Biochemist: The target is a DUF6950 family protein from Azorhizobium sp. AG788, possibly just one domain of it, and the binder is a 75-residue minibinder.

Target: MAEVSDIAGYMQAAATKRFAWGARFSGSQDCCTFAWDWVALRTGVDAMADLRGRYGDMQEALSLLRANGCETLSEAVRQGAARAGLVETAQPRLGDIGLVAMDMEDGRLGAEVLCVRLSTAWAAPTVRGVAETRAPASICWRVP

Starting binder: MIRIEVGENYVRFYFEDAPEKDVVLHLPKEDREKFRKLRGKRLSLDELYEKLKEIFGPEEGKEFIFIILRLHNSQ

Predicted starting complex, target first:
């Protein structure tokens, strides 16, 4: 189980990053790599290994998902979670990941964002840095 | 009216008409320090927008005001 100091350190590092599709530049992250980079630190498995740096906008990201047999972010996250050995949970704890419905008018991936669980909120990347949201997650996975 | 708290790792935006729907951003120290002079002040949305443009530039400042309002309204 993640400790508060582990999450705080990850959040401090993520707070210095800018949003960029595919995390294509040094010091960037996107709505997927933010959470999957945390999972890679905890499990040693990088669900973004085949995707990072290979898309530069939402349309390219969707095309890569379809090429992998996924029509939705939820399907892609389930595949990544299975690869990393994560188990679904209805009781998210500090350091878990979850899909949170967020209305992102500026064209970020649909209505859902993959977030990291904090004590009382979900963390998601934004223009630069990370924001907290108390919106509920529809699906959560335990991150050891 | 909006008030700003600057914490060790975050900046928090309180909305006086809905204080339970505050917005929290985690930002690097140099960005957070630019908010310290605003602590305790009551800001209109227009004043907050102008300050965000000063801190982040006109393009990112505009994105931030919309994201802050979106996060506020979605909670």
């Amino acid at each position: 189980m993640a400790e508060v100091s582990d999450i705080a350190g990850y959040m401090q590092a993520a707070a210095t990053k800018r949003f960029a599709w595919g995390a294509r530049f040094s010091g960037s992250q996107d709505c997927c790599t933010f959470a999957w980079d945390w999972v890679a630190l905890r499990t040693g498995v990088d669900a973004m290994a085949d995707l990072r740096g290979r898309y530069g906008d939402m349309q390219e990201a969707l095309s890569l998902l379809r090429a992998n047999g996924c029509e939705t972010l939820s399907e892609a996250v389930r595949q990544g979670a299975a690869r990393a050995g994560l188990v679904e949970t209805a009781q998210p704890r500090l350091g878990d990941i979850g899909l949170v419905a967020m209305d992102m008018e500026d064209g970020r991936l649909g209505a859902e964002v993959l977030c990291v669980r904090l004590s009382t909120a979900w963390a998601a990347p934004t223009v630069r840095g990370v924001a907290e949201t108390r919106a509920p997650a529809s699906i959560c996975w335990r991150v050891p | 009216m909006i008030r700003i708290e600057v914490g060790e790792n975050y900046v928090r935006f309180y909305f006086e008409d809905a204080p339970e729907k505050d917005v929290v951003l985690h930002l690097p120290k140099e960005d957070r320090e630019k908010f310290r002079k605003l602590r305790g002040k009551r800001l209109s949305l227009d004043e907050l927008y102008e300050k965000l443009k000063e801190i982040f530039g006109p393009e990112e400042g505009k994105e931030f005001i919309f994201i802050i309002l979106r996060l506020h309204n979605s909670q």

Where do they meet?

Structural biologist: The site centres on the target's stretch from Pro125 to Ala135, flanked by a helix bearing Met11 and Gln12 and by the segment from Ala101 to Glu105. The binder's third strand pairs with the target backbone at Val130 and Glu132, while its third helix lies against Val127 and Arg128. All structures and effects on binding here are computed predictions, not measurements.

Biochemist: With the starting binder as the template, what does Glu60Asp do?

Structural biologist: Predicted binding is about the same, so the template stays. In the binder's third helix, Glu60 forms salt bridges with the target's Arg18 and Arg128. The shorter aspartate loses Arg18 but still reaches Arg128 and rests on Val127, which suggests that the Arg18 bridge is dispensable.

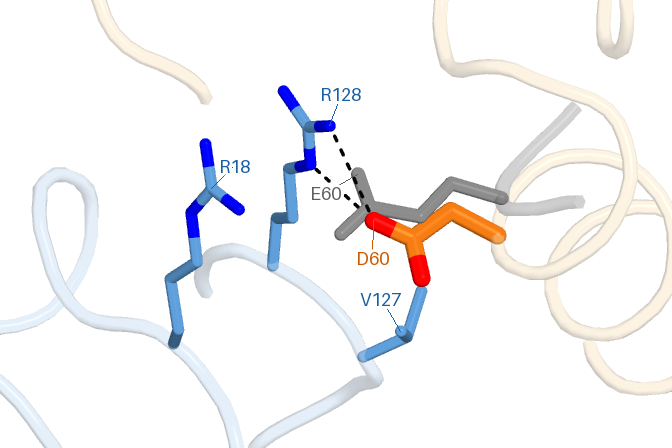
Glu60Asp is shown near the target's Arg18, Val127 and Arg128, with the old side chain gray, the new one orange and target residues blue. Each close-up shows one of several predicted models, with close polar atoms joined by dashes; the description keeps to bonds found in a majority of the models.

Biochemist: What about Asp22Gln, Val24His and Phe64Asp together?

Structural biologist: This candidate is expected to be a much weaker binder. Neutral Gln22 gives up a loop's salt bridge to the target's Arg134, although His24 preserves the strand pairing with Glu132. Asp64 hydrogen-bonds to the target's Val127 backbone but no longer covers Arg128 as the phenyl ring does. The binder also shifts position, and no single substitution can be blamed.

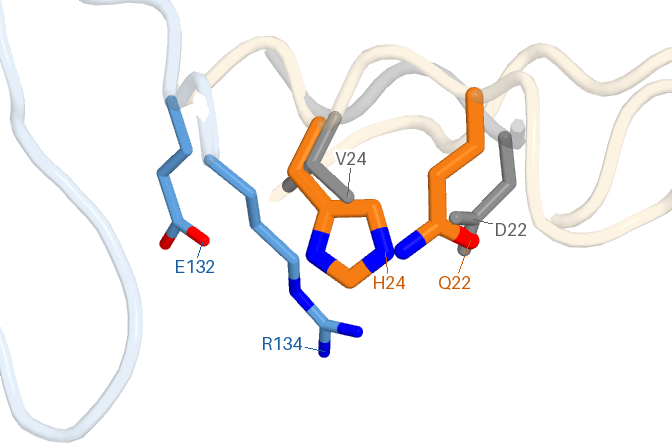
Val24His and Asp22Gln are shown with the target's Glu132 and Arg134.

Biochemist: And Leu25Ala by itself?

Structural biologist: That is expected to hurt. Leu25, on the binder's pairing strand, sits against the target's Ala131, whereas alanine only grazes Ala131 and Val130. A larger hydrophobic side chain is probably needed to fill the space beside the paired backbones.

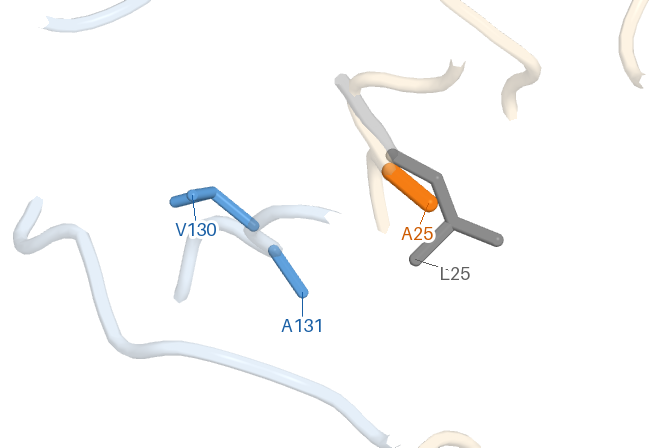
Leu25Ala is shown beside the target's Val130 and Ala131.

Biochemist: How do Leu27Glu, Pro28Met and Phe56His fare?

Structural biologist: Predicted binding is far weaker. The binder's Leu27, in the loop after that strand, and Phe56, in the second helix, both lie against the target's Arg128, and their polar replacements lose that packing. Met28 gains contact with the target's Thr16 but lacks proline's rigidity. Lost hydrophobic packing or a looser loop could each contribute.

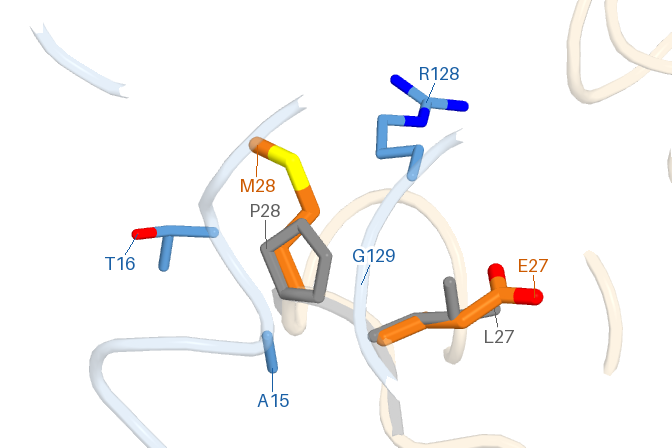
Pro28Met and Leu27Glu appear with the target's Ala15, Thr16, Arg128 and Gly129.

Biochemist: What happens with Glu60Ala?

Structural biologist: Predicted binding is stronger, and this candidate becomes the template. Alanine gives up the salt bridges to the target's Arg18 and Arg128, and the binder's Leu27 and Phe56 also ease away from Arg128. However, the binder's Glu63 now packs and pairs with that arginine, Leu25 reaches Gly129, and Pro28 settles on Ala15. Since aspartate brings no such gain, removing the charge or bulk may be what lets the neighbours fit better.

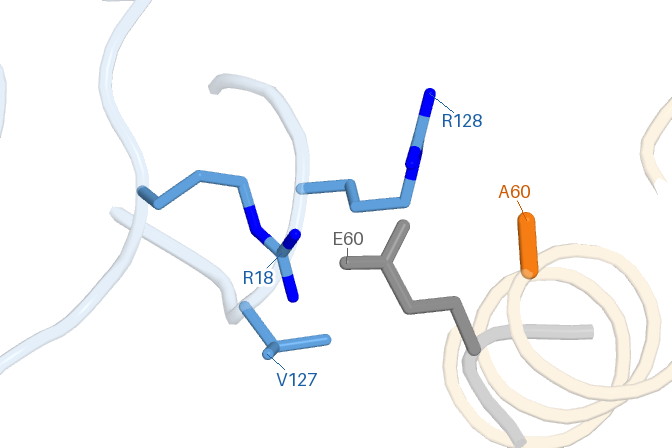
Glu60Ala is shown with the target's Arg18, Val127 and Arg128.

Biochemist: On this template, what does Glu63Met do?

Structural biologist: It is expected to hurt. Methionine lies against the target's Val127 and Arg128 just as glutamate does, but cannot form the salt bridge to Arg128. The binder's Leu25, Pro28 and Ile67 also lose contacts. I infer that the negative charge at this position matters.

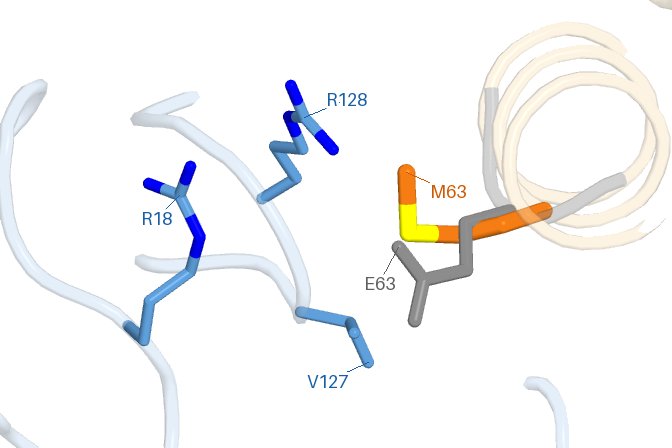
Glu63Met is shown near the target's Arg18, Val127 and Arg128.

Biochemist: How about Lys21Arg, Leu27Met and Phe64Gln?

Structural biologist: The candidate is expected to be a weaker binder. Binder loop positions 21 and 27 have little target contact before or after. Gln64 exchanges the ring's packing on the target's Arg128 for hydrogen bonds to Thr126 and the Arg128 backbone, and the binder's Asp31 loses its bridge to Arg128. The new bonds may be poor compensation, though Phe64Gln is not isolated here.

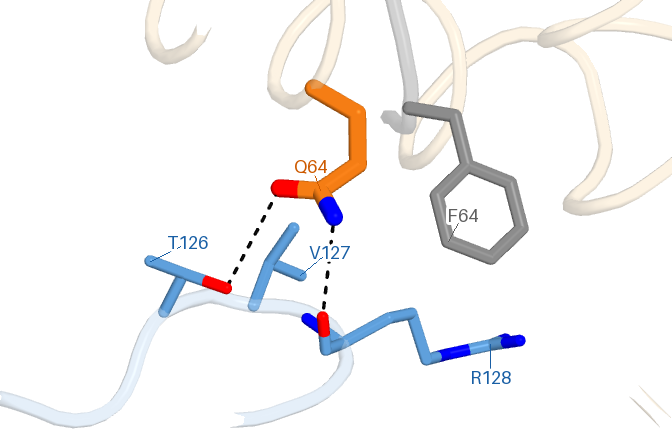
Phe64Gln is shown with the target's Thr126, Val127 and Arg128.

Biochemist: What is the effect of Arg70Ile?

Structural biologist: Predicted binding hardly changes, and the template is kept. Arg70, late in the binder's third helix, lies across the target's Asp103, Met104 and Glu105. Isoleucine still touches both acids, so a positive charge seems unnecessary despite those negative neighbours.

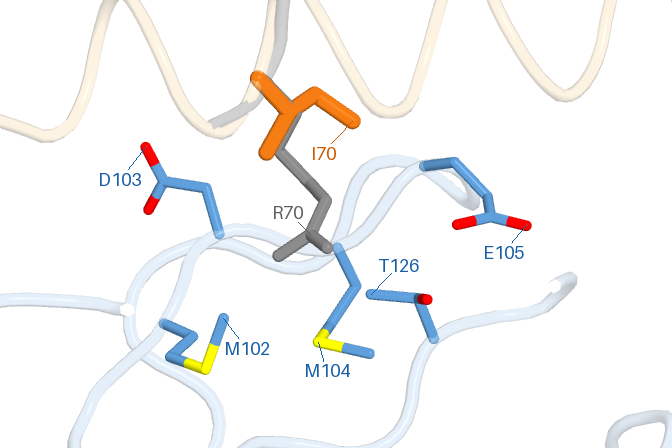
Arg70Ile is shown with the target's Met102, Asp103, Met104, Glu105 and Thr126.

Biochemist: And Asn9Tyr with Leu27Asp and Phe64Gln?

Structural biologist: They are expected to hurt badly. In a binder loop, Tyr9 loses asparagine's hydrogen bond to the target's Gln12 and instead leans on Ala8 and Gln12. Asp27 makes little contact, Gln64 only brushes the target's Arg128, and the binder's Glu63 loses its packing on Val127 and Arg128. Replacing two hydrophobic residues with polar ones may unsettle this region, but their shares cannot be separated.

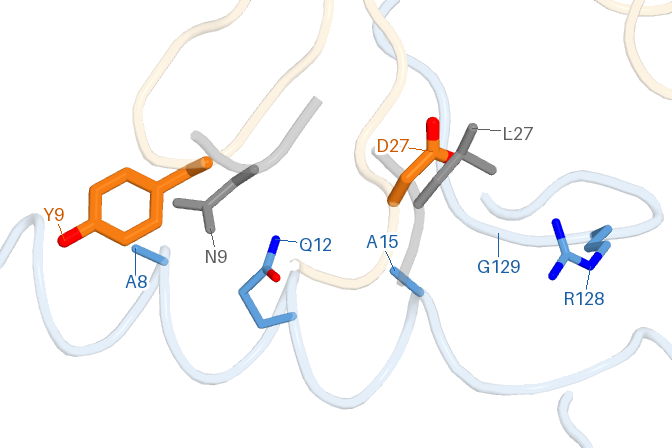
Asn9Tyr and Leu27Asp appear with the target's Ala8, Gln12, Ala15, Arg128 and Gly129.

Biochemist: What if Asn9Tyr comes with Val24Asn and Gln75Leu?

Structural biologist: Predicted binding is weaker. Tyr9 still contacts the target's Gln12, now with a backbone hydrogen bond. Asn24 keeps the strand pairing and adds a hydrogen bond to Glu132, while Leu75, at the binder's tip, loses glutamine's bond to Arg134. That loss, or asparagine's lower preference for strands, could outweigh the added bond.

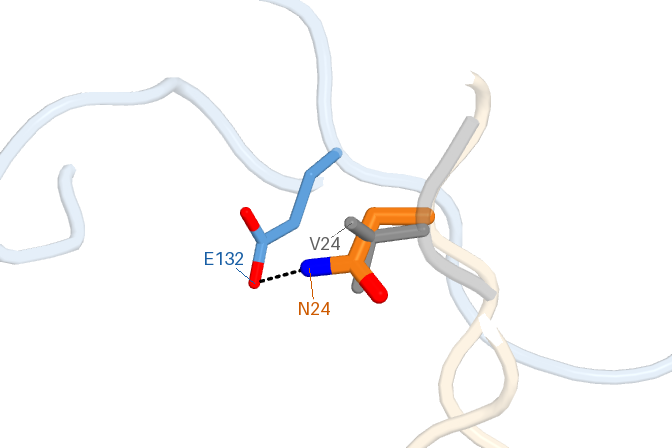
Val24Asn is shown beside the target's Glu132.

Biochemist: What does Arg70Lys give?

Structural biologist: No real change in predicted binding, so it is not carried forward. Lysine forms a salt bridge with the target's Asp103 and keeps arginine's contact with Met104. A charge pair here apparently adds little, perhaps because water competes for both partners.

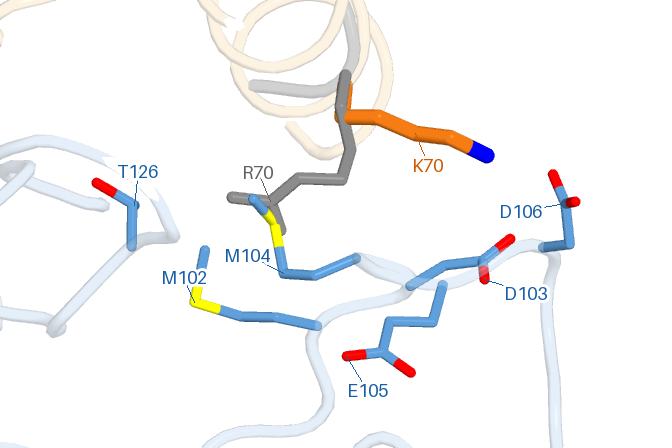
Arg70Lys is shown with the target's Met102 through Asp106 and Thr126.

Biochemist: How do Arg42Ser, Ile65Met and Leu71Gln turn out?

Structural biologist: This is expected to be a weaker binder. Binder positions 42 and 65 make no lasting target contact in either form. Leu71, in the third helix, rests on the target's Ala131, and polar glutamine loses that contact. The binder shifts, and its Glu63 no longer bridges to Arg128. Leu71Gln is a plausible cause, but the others could act through the fold.

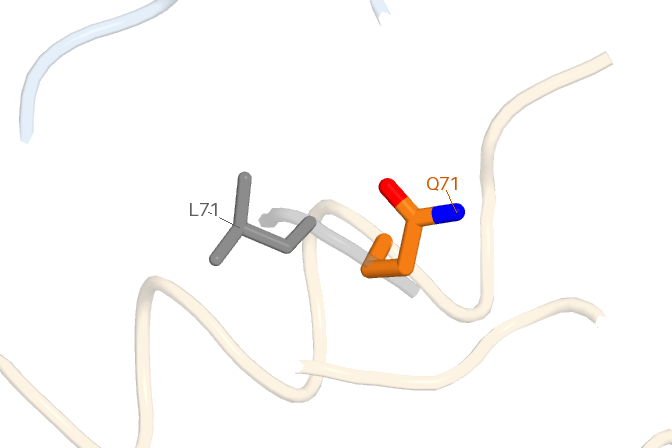
Leu71Gln is shown with the old binder overlaid on the new pose and no target residue near enough to draw.

Biochemist: And Arg70Tyr, Leu71Val and Gln75Asn?

Structural biologist: Predicted binding stays about level, and the template stands. Tyr70 lies on the target's Asp103 and Met104, Val71 keeps leucine's contact with Ala131, and Asn75 hydrogen-bonds to Thr133 and the Arg134 backbone. Each largely takes over its predecessor's role, which may explain the tolerance.

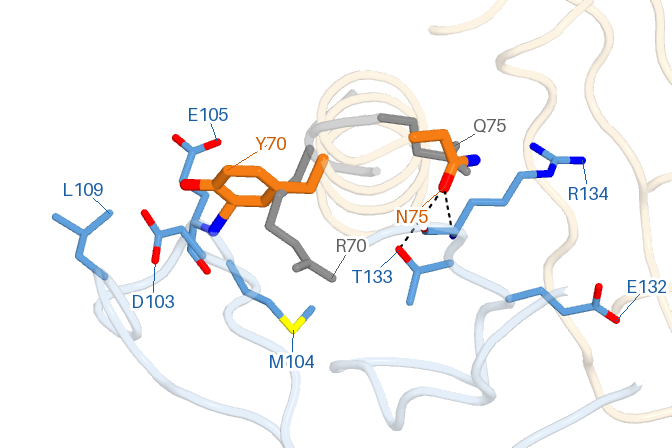
Arg70Tyr and Gln75Asn appear with the target's Asp103 through Glu105, Leu109 and Glu132 through Arg134.

Biochemist: What about Arg70Met?

Structural biologist: It is expected neither to help nor to hurt, so arginine stays. Methionine keeps only the contact with the target's Asp103, while the binder's Phe66 picks up Glu105. Position 70 seems to contribute little that depends on a particular side chain.

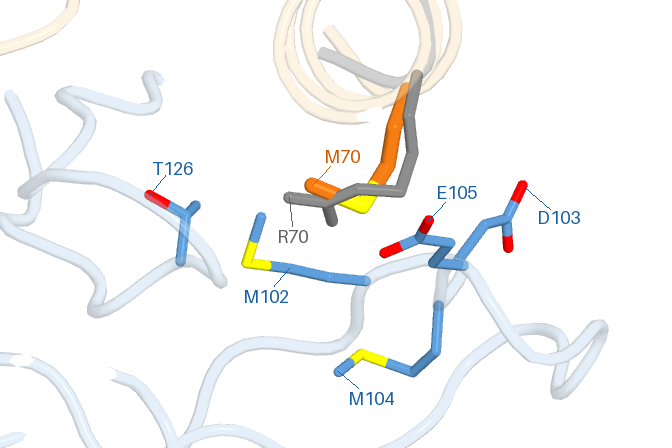
Arg70Met is shown with the target's Met102 through Glu105 and Thr126.

Biochemist: What comes of Glu63Asp, Leu71Met and Ser74Asn?

Structural biologist: This candidate is expected to be a stronger binder and becomes the template. All three sit in the binder's third helix. Asp63 retains the packing and the salt bridge to the target's Arg128. The longer Met71 extends from Ala131 to Met102 and Thr133. Where serine has no lasting contact, Asn74 lies against Met102 and Asp103 and hydrogen-bonds to the Asp103 backbone and, through its own backbone, to Thr133. The wider footprint is a likely reason, though no substitution can be credited alone.

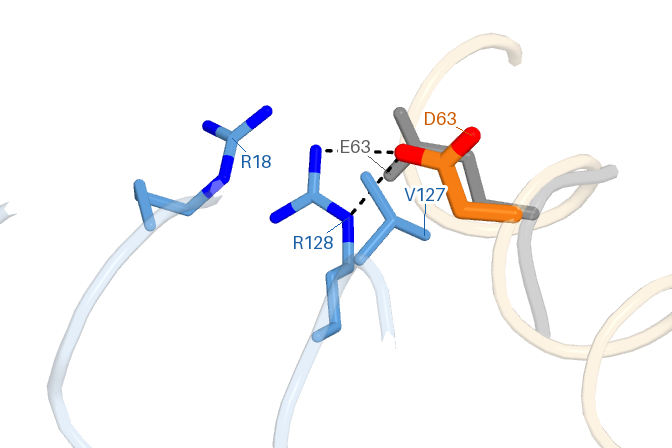
Glu63Asp is shown with the target's Arg18, Val127 and Arg128.

Biochemist: From there, what does Val24Tyr do?

Structural biologist: Predicted binding is essentially unchanged, and valine is kept. Both residues lie against the target's Glu132 and pair with it backbone to backbone. That pairing needs no particular side chain, and the ring finds no new partner.

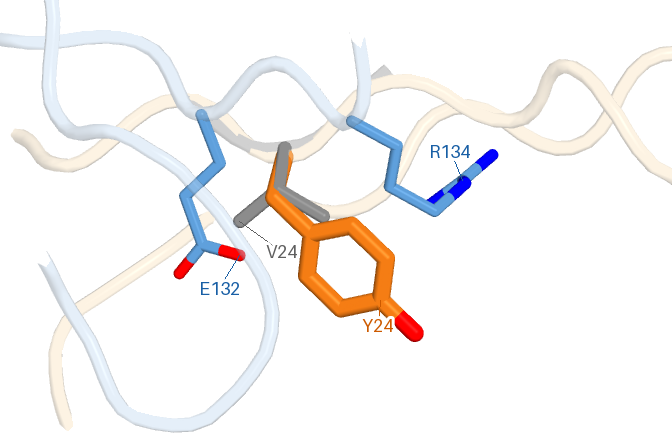
Val24Tyr is shown with the target's Glu132 and Arg134.

Biochemist: And His26Tyr?

Structural biologist: It leaves predicted binding much as it is, so the template holds. Like histidine, tyrosine pairs with the target's Val130 backbone, packs against Met11, Val130 and Glu132, and hydrogen-bonds to Glu132. It also reaches Leu118 without evident benefit. Either polar aromatic ring seems to suit this strand position.

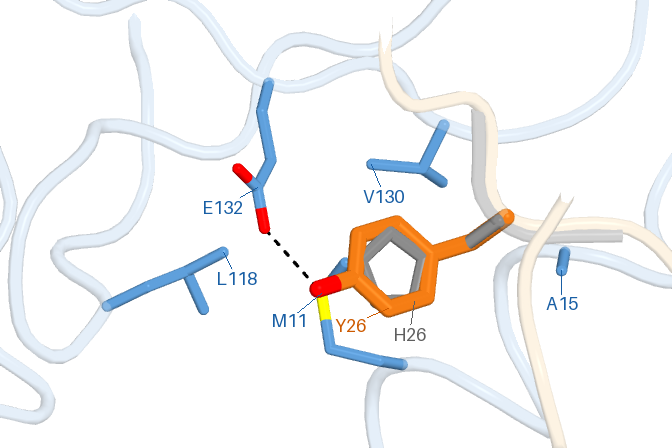
His26Tyr is shown with the target's Met11, Ala15, Leu118, Val130 and Glu132.

Biochemist: Which design is best overall?

Structural biologist: The one carrying Glu60Ala, Glu63Asp, Leu71Met and Ser74Asn. Its predicted binding is stronger than the starting binder's, and its interface is modelled with confidence.

Final binder: MIRIEVGENYVRFYFEDAPEKDVVLHLPKEDREKFRKLRGKRLSLDELYEKLKEIFGPEAGKDFIFIILRMHNNQ

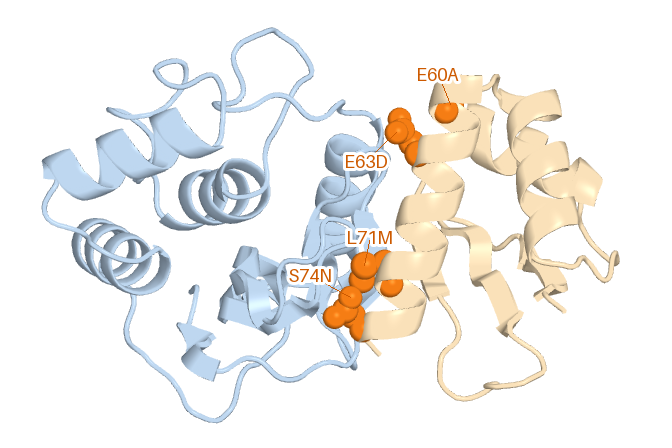
The whole final complex is shown with the target pale blue, the binder pale orange and side chains that differ from the start as orange spheres.

Biochemist: So what does this target want from a binder?

Structural biologist: The predictions favor a strand paired with the target's Val130 and Glu132, with valine or tyrosine at binder position 24, a substantial hydrophobic residue such as leucine at 25, and histidine or tyrosine at 26. Facing the target's Arg128, they favor an acid at binder position 63 and a small, neutral alanine at 60. Further along that helix, they favor the combination of hydrophobic Met71 and hydrogen-bonding Asn74, reaching the target's Met102, Asp103 and Thr133. Binder position 70 accepts charged or hydrophobic side chains.

The clearest things to avoid are trimming the binder's Leu25 to alanine and removing the charge at 63. On less certain evidence from combined substitutions, the predictions also favor keeping Leu27 and Phe64, a nonpolar residue at 71, Asp22 opposite the target's Arg134, and an amide side chain at 75. Extra salt bridges or hydrogen bonds do not by themselves promise stronger predicted binding, especially when they cost hydrophobic packing.